Nanobody designs against FliW

A phenylalanine on a loop of the target sat between CDR1 and CDR3 of the starting nanobody, touching both. The target was the flagellar assembly factor FliW from a Zixibacteria bacterium. All structures and outcomes here came from computation, with no affinity measured.

Target sequence: MPVVKTSRFGEVQYEESDVITFVRAILGFDDLCKYFIISRPESEPFKWLQSIDDPSVCFVIIDPMLVVNDYTVDISPYDIKQLQGSGNKDDYMVYTIVTVPKGKPEQMSINLQGPIIINIKKLKAIQVVVNDTKYDVRYSILANQQTV

Starting nanobody: QVQLVESGGGSVQAGGSLRLSCAASGTVSVGYLIGWFRQAPGKEREGVAALRTYRGRTYYADSVKGRFTVSLDNAKNTVYLQMNSLKPEDTALYYCAATIIPYGPWDDPDEYDYWGQGTQVTVSA

Predicted complex (target, then binder):
């Protein structure tokens, strides 16, 4: 089994069959295309998108519908072709990257304009840019979840 | 800022029960890991129990399994630690702590961002 020596989790084993290939890279990380997902029960529903190409790079990700109940993203015919997918929405997972400012976890946010879409059958992924002004690039998790 | 307020501490004889409460300010739909820690004089702070508020998964130290129960009241945004069959060795200052995204195990105090001031539990023989 292949092993990645990660900065945060030490050595982590992964299956080649679990490798996700980004065919449209995450913005700012154009040379990184192979990742796998780490899940920890203590951190549910957050997940970790760990780069294989640069083991020091790892993104915290979350399903945006758990934060914004009516969040939607349109997957264009071009996006479907890149993902080697179909029109069946059940074939895809959607995540957003979580930003956690160092020493200021209360300022945690997600980028609703830059979702990651994964074809779960083919394990191909893209980052899409959503130009809908109702979605924030820095949507705060804590401030937007207040309950009376 | 998340603020944590503990209550419910006190004195009890061995075999007795106490219920500690940890009330959190603010809510996050994605949840917290809420941990209970204790520190006896001259000892290091140790993890006692924890609850991931998203879907309610619980964790316990071996020393308290079967005696302590952690639970969540979503309506009050409060986590409880029910302590039954108390022993003198349970005497400690009890803290609740919270983190949104822990990277390590539930019983590592360095994983927690927010801490209460503590509530004393004293168990007499």
């Amino acid at each position: 089994m292949p092993v990645v020596k990660t900065s945060r989790f030490g050595e982590v084993q992964y299956e080649e069959s679990d490798v996700i290939t980004f065919v449209r890279a995450i913005l700012g990380f154009d040379d990184l295309c192979k990742y796998f997902i780490i899940s920890r029960p203590e951190s549910e529903p957050f997940k970790w998108l760990q780069s294989i190409d640069d083991p020091s790079v790892c993104f915290v990700i979350i399903d945006p519908m758990l934060v914004v109940n009516d969040y939607t993203v349109d997957i264009s015919p071009y996006d479907i072709k890149q993902l080697q997918g179909s029109g069946n929405k059940d074939d895809y997972m959607v995540y957003t990257i979580v930003t956690v400012p160092k020493g200021k976890p209360e300022q945690m946010s997600i980028n609703l304009q830059g979702p990651i879409i994964i074809n779960i059958k083919k394990l191909k992924a893209i980052q899409v840019v959503v130009n809908d002004t109702k979605y924030d690039v820095r949507y705060s998790i804590l401030a937007n979840q207040q309950t009376v | 800022q998340v603020q944590l307020v503990e209550s419910g501490g006190g004195s009890v004889q061995a075999g007795g029960s106490l219920r500690l409460s940890c009330a959190a300010s603010g809510t996050v739909s994605v949840g917290y890991l809420i941990g209970w820690f204790r520190q006896a004089p001259g000892k290091e702070r140790e993890g006692v129990a924890a609850l991931r508020t998203y879907r309610g998964r619980t964790y316990y130290a071996d020393s308290v399994k079967g005696r302590f129960t952690v639970s969540l009241d979503n309506a009050k945004n409060t986590v409880y630690l029910q302590m039954n069959s108390l022993k003198p060795e349970d005497t400690a200052l009890y803290y609740c702590a919270a983190t949104i995204i822990p990277y390590g195990p539930w019983d590592d105090p360095d994983e927690y961002d927010y801490w209460g001031q503590g509530t004393q539990v004293t168990v007499s023989a």

That phenylalanine was the target's Phe46. Numbering is sequential along each chain, with no antibody scheme. Every edit was made in the binder, and each design was compared with the parent sequence, the best one up to that point.

Design 1. V30F changed a CDR1 valine that lay against the target's Pro45, Phe46 and Ile62. In a word, the prediction was better, and this became the parent sequence. The ring kept those partners and also reached Ile141 and Gln145, probably covering more of a mostly nonpolar patch. Nearby, the binder's Tyr32 replaced Val28 against the target's Leu142.

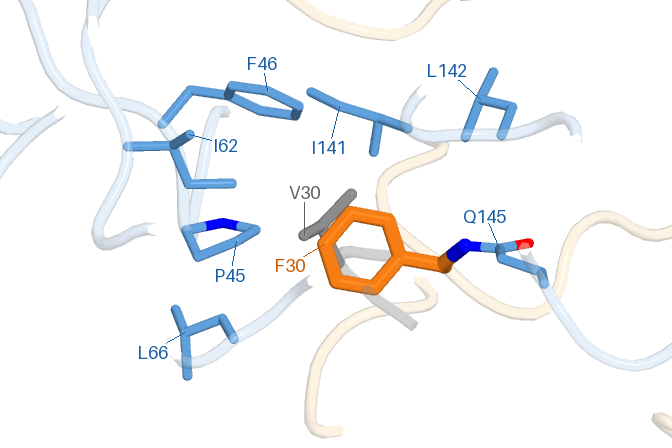
V30F near the target's Pro45, Phe46, Ile62 and Ile141, with the old side chain gray, the new one orange and target residues blue. Each close-up shows one of several predicted models, with close polar atoms joined by dashes; only those that persist from model to model count as bonds in the text.

Design 2. F30Y added a hydroxyl to the ring lying among the target's Pro45, Phe46, Ile62, Ile141 and Gln145. The computed result was much weaker binding. No reliable pose emerged, but burying a hydroxyl among nonpolar groups could have been costly.

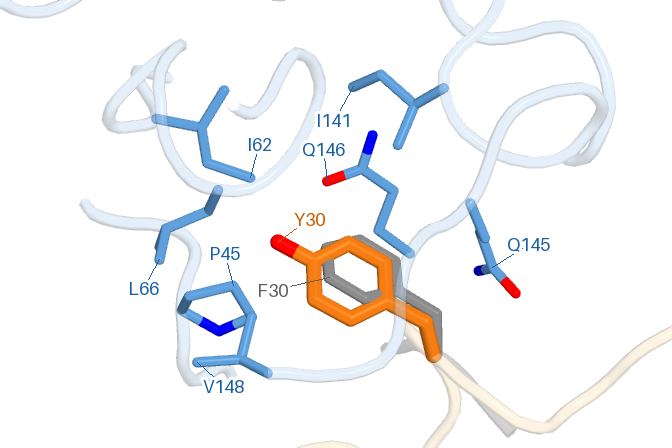
F30Y with the target's Pro45, Ile62, Leu66 and Ile141.

Design 3. F30L/Y54F/I100T/P102H touched every CDR. Besides Phe30 in its patch, it replaced Tyr54, against the target's Glu44 and Pro45; Ile100, against Phe46, Pro105 and Met108; and Pro102, against Glu42 and Ser43. The modelled interface was plausibly far less stable. The binder could not be placed with confidence. A polar threonine in nonpolar surroundings and the loss of a loop-stiffening proline were both suspects.

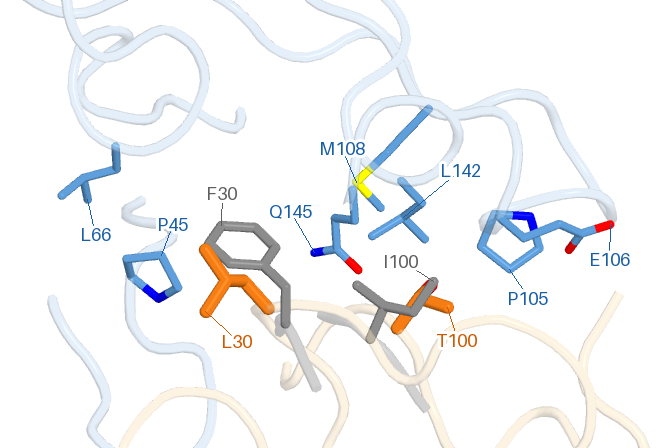
F30L/I100T, laid onto the parent's pose, with the target's Pro45, Leu66, Met108 and Leu142.

Design 4. F30V/Y32W shrank the ring beside the target's Phe46 and Ile62 and enlarged the CDR1 tyrosine resting on its Leu142. For predicted binding, the pair was very harmful. With no dependable pose, there were no contacts to explain why.

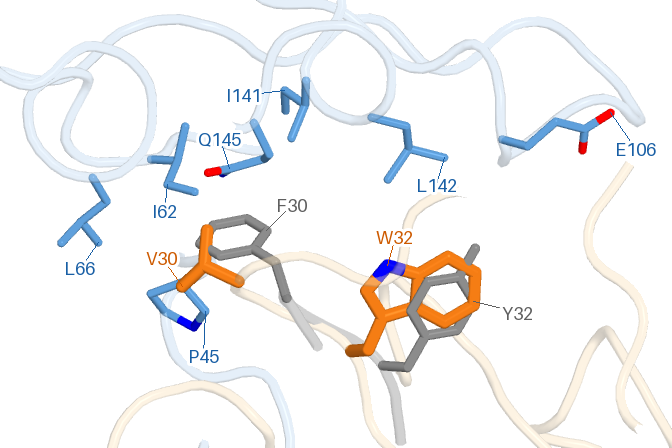
F30V/Y32W with the target's Pro45, Ile62, Ile141 and Leu142.

Design 5. R52L/Y59R/P105Y/W106H changed residues facing the target's loop from Arg40 to Glu44. In CDR2, Arg52 hydrogen-bonded to the backbone of Glu42, Ser43 and Glu44, and Tyr59 to that of Pro41 and Glu42. In CDR3, the binder's Pro105 grazed the loop, and the backbone of its Trp106 bonded to Glu42. Predicted affinity seemed to end up much lower. Leu52 merely touched the target's Glu42, and both new CDR3 residues lacked steady contact. Salt bridges formed from Arg59 to the target's Glu42 and from Arg55 to its Glu44, but apparently could not make up for the lost hydrogen bonds.

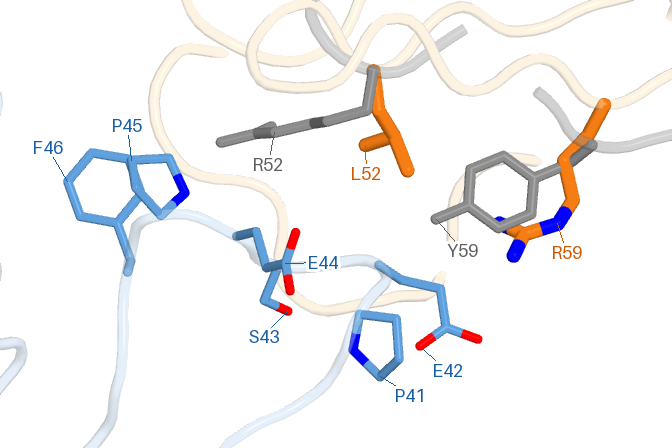
R52L/Y59R with the target's Pro41, Glu42, Ser43 and Glu44.

Design 6. V28L/Y59F enlarged a CDR1 valine with no steady target contact and removed the hydroxyl from Tyr59, which bonded to the backbone of the target's Pro41 and Glu42. The one-word forecast was better, and both edits entered the parent sequence. Phe59 lay against those same residues, suggesting that the ring mattered more than its hydroxyl. Leu28 still had no steady partner, while the binder's Arg57 gained a salt bridge to the target's Glu44. Neither edit was tested alone.

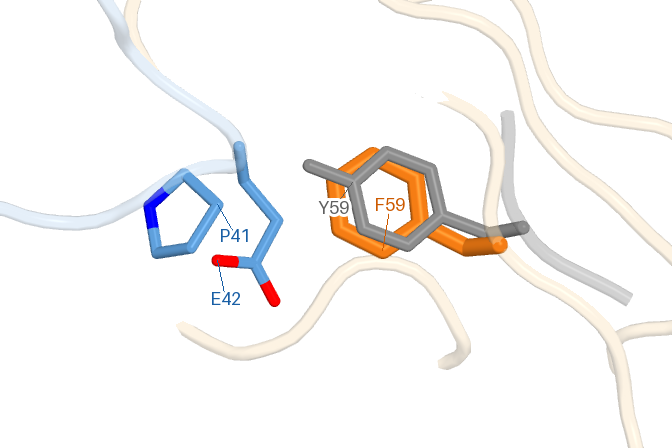
Y59F with the target's Pro41 and Glu42.

Design 7. F59W/I100R/G104E/D113F replaced Phe59, on the target's Pro41 and Glu42, and Ile100, on its Pro105 and Met108. Gly104 had only brushed the target's Arg40 and Glu42, and Asp113 its Pro105. Binding was computed to be far weaker, and no trustworthy pose was found. A charge beside Met108 or crowding at the former glycine could have been responsible.

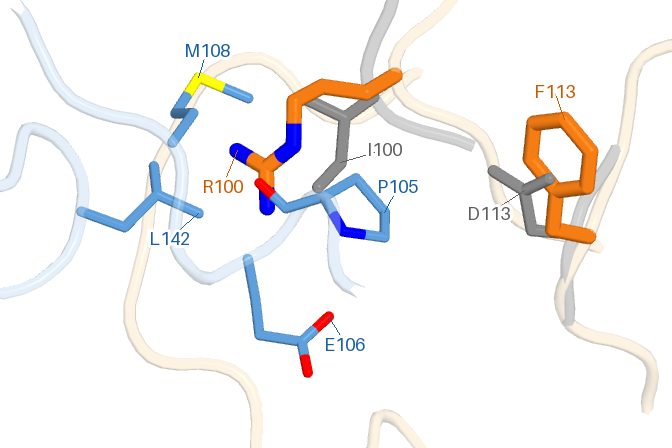
I100R/D113F, laid onto the parent's pose, with the target's Pro105, Glu106, Met108 and Leu142.

Design 8. G31I/I101Q altered a CDR1 glycine that skimmed the target's Phe46 and a CDR3 isoleucine nestled among its Phe46, Trp48, Val60 and Met108. The interface was predicted to be much less stable, with no convincing placement of the binder. An amide would probably suit that hydrophobic cluster poorly, although added bulk at position 31 could also have interfered.

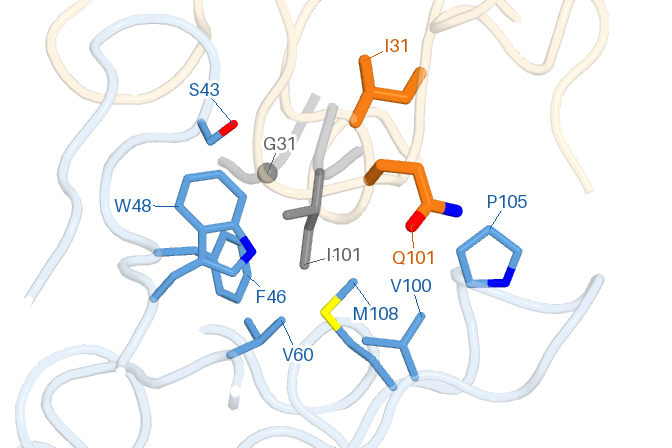
I101Q/G31I, laid onto the parent's pose, with the target's Phe46, Trp48, Val60 and Met108.

Design 9. F30V/Y32W/R55G/Y103F spanned all the CDRs. Phe30 had touched the target's Pro45, Ile62, Ile141 and Gln145, Tyr32 had grazed Glu106 and Leu142, and Arg55 had no steady partner. Tyr103 had hydrogen-bonded to the target's Arg8 and lain against Arg8, Phe9 and Trp48. For modelled binding, the set was beneficial, and it became the parent sequence. Val30 met the target's Pro45, Phe46 and Ile62, and Trp32 settled on Leu142. Phe103 kept the target's Arg8 and Trp48 and reached its Val60 and Val100, perhaps because a ring without a hydroxyl sat more easily among valines. F30V/Y32W had fared badly in design 4, so its effect apparently depended on the surrounding sequence.

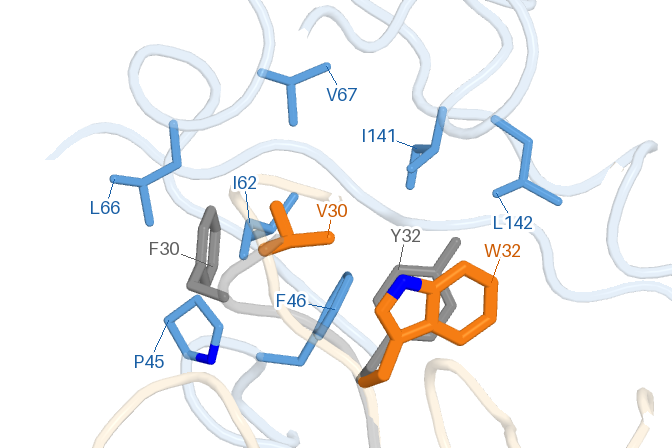
F30V/Y32W, with the old binder laid onto the new pose, beside the target's Pro45, Phe46, Ile62 and Leu142.

Design 10. I100V/P109E shortened the isoleucine touching the target's Phe46, Met108 and Leu142 and replaced a CDR3 proline with no steady contact. Expected affinity appeared to stay about where it was, and the parent sequence was kept. The binder's Val100 lost Leu142 but held Phe46 and Met108, which may have sufficed here. Glu109 found no lasting partner.

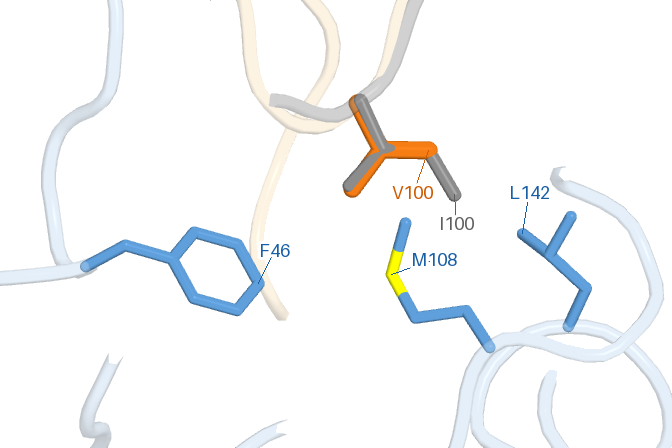
I100V with the target's Phe46, Met108 and Leu142.

Design 11. S29M/G55H/R57M/I100F removed the CDR1 serine that hydrogen-bonded to the target's Gln145 and Leu66 backbone. Gly55 had no steady contact, Arg57 lay on the target's Pro41, and Ile100 on its Phe46, Met108 and Leu142. Put briefly, the prediction was far worse. Met29 lost the serine's bonds, while His55 bonded to the backbone of the target's Pro41 and Met57 stayed against that proline. Phe100 additionally reached the target's Ile141, but the binder's Val30 left Phe46 and its Phe103 left the target's Val100. The larger ring may have displaced its neighbours, though no edit was isolated.

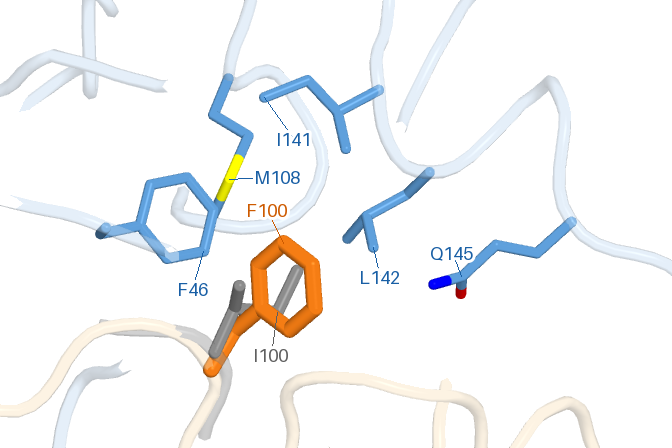
I100F with the target's Phe46, Met108, Ile141 and Leu142.

Design 12. L28P/S29G/P102R/F103L replaced Leu28, now against the target's Gln145, and Ser29, bonded to Gln145 and Leu66. It also changed Pro102, against the target's Glu42 and Ser43, and Phe103, among its Arg8, Trp48, Val60 and Val100. The computation gave much weaker binding and left the pose uncertain. Moving prolines may have reshaped both loops, and an arginine near the target's Arg8 and Arg40 could have been repelled.

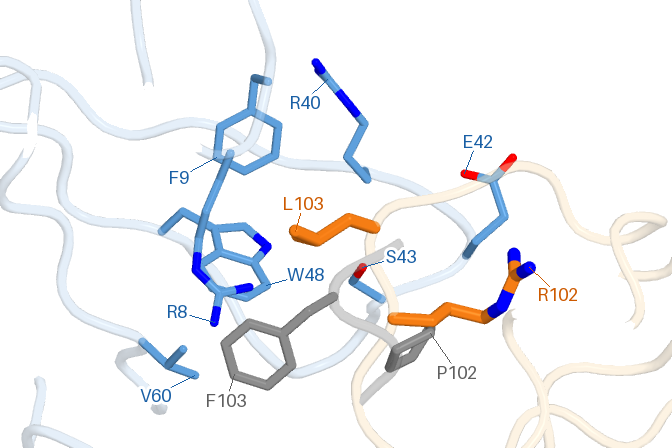
F103L/P102R with the target's Arg8, Arg40, Glu42, Trp48 and Val60.

Design 13. S29G/I100V trimmed the serine bonded to the target's Leu66 and Gln145 and the isoleucine on its Phe46, Met108 and Leu142. The predicted interface was plausibly much less stable. Gly29 lost the hydrogen bonds, while the new valine kept the isoleucine's partners. The binder's Leu28 left the target's Gln145, and its Phe103 left the target's Val60 and Val100. Since design 10 had tolerated I100V, the combination may have loosened the fit.

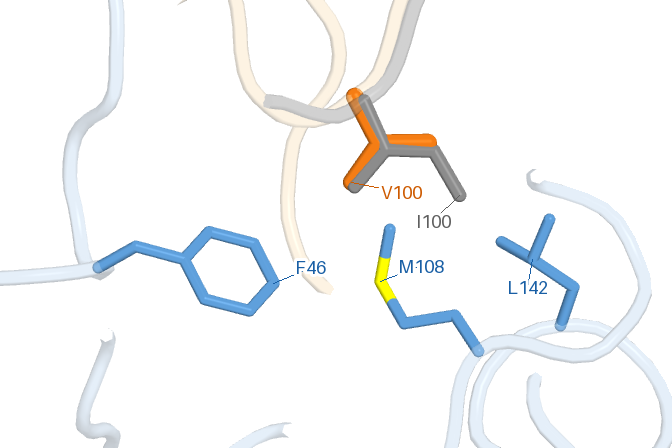
I100V with the target's Phe46, Met108 and Leu142.

Design 14. T27V/D113P changed a CDR1 threonine without steady contact and a CDR3 aspartate resting on the target's Pro105. For binding as computed, this was severely harmful. Val27 only grazed the target's Gln145, and Pro113 its Pro105. Such small contact changes did not explain the drop, though proline might have distorted the base of CDR3.

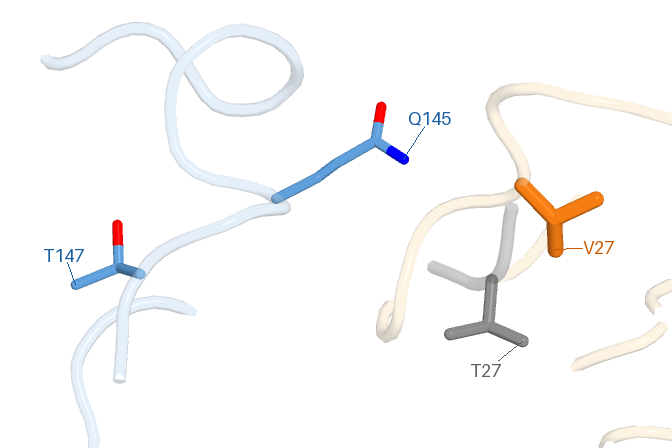
T27V with the target's Gln145 and Thr147.

Design 15. F59Y/F103Y restored hydroxyls to the ring on the target's Pro41 and Glu42 and the ring among its Arg8, Trp48, Val60 and Val100. It seemed that this left predicted affinity lower. Tyr59 bonded to the backbone of the target's Glu42 but lost Pro41, and Tyr103 lost both valines. As in designs 6 and 9, nonpolar contact appeared to be worth more than a hydroxyl, although the two positions were not separated.

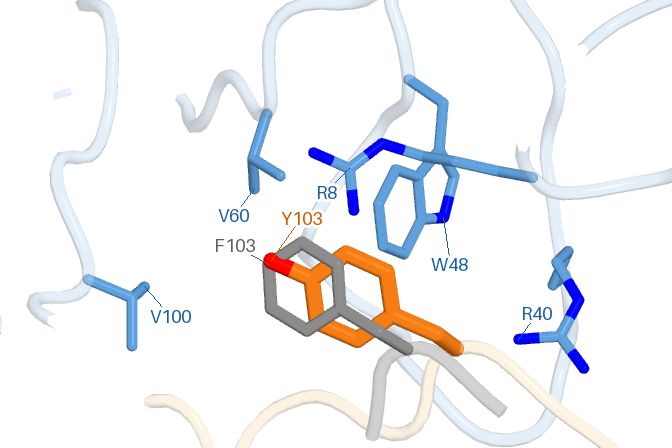
F103Y with the target's Arg8, Trp48, Val60 and Val100.

Design 16. S29G alone removed the side chain of the serine bonded to the target's Gln145 and Leu66 backbone. In a word, the prediction was neutral, and the parent sequence stayed. Gly29 had no steady contact, so those bonds were apparently dispensable by themselves. The drop in design 13 thus seemed to require I100V as well.

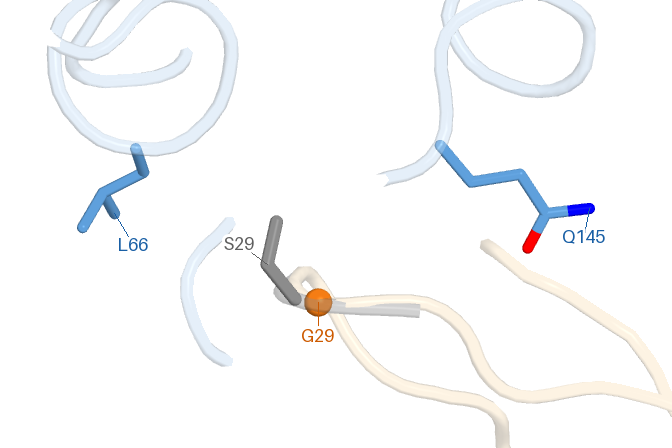
S29G with the target's Leu66 and Gln145.

The best overall was design 9, which differed from the start by V28L/Y32W/R55G/Y59F/Y103F. Its interface was confidently modelled, and its predicted binding was far better than the starting nanobody's.

Final nanobody: QVQLVESGGGSVQAGGSLRLSCAASGTLSVGWLIGWFRQAPGKEREGVAALRTYGGRTFYADSVKGRFTVSLDNAKNTVYLQMNSLKPEDTALYYCAATIIPFGPWDDPDEYDYWGQGTQVTVSA

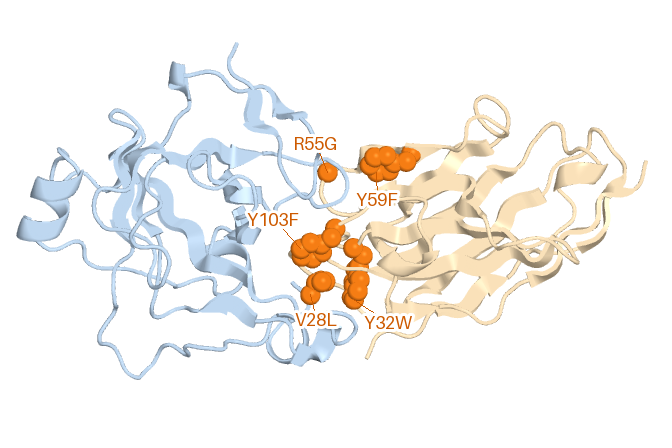
The whole final complex, with the target pale blue, the binder pale orange and side chains that differ from the start as orange spheres.

The predictions favored a hydrophobic core around the target's Phe46, Trp48 and Met108, supplied by the binder's Ile100 and Ile101, with Phe103 extending it toward the target's Val60 and Val100. CDR1 needed a nonpolar residue at position 30, valine or phenylalanine depending on the background, and the best design placed Trp32 on the target's Leu142. Along the target's loop from Arg40 to Glu44, the favored binder residues were Arg52 for backbone hydrogen bonds, and Phe59 and Pro102 for close contact.

The predictions disfavored tyrosine at position 30 and paired tyrosines at 59 and 103. Designs with polar or charged residues at 100 or 101, a replaced Arg52 or Pro102, or proline at 113 also fared badly, though always alongside other edits. Trimming Ser29 or Ile100 was tolerated in separate designs, but the predictions argued against trimming both.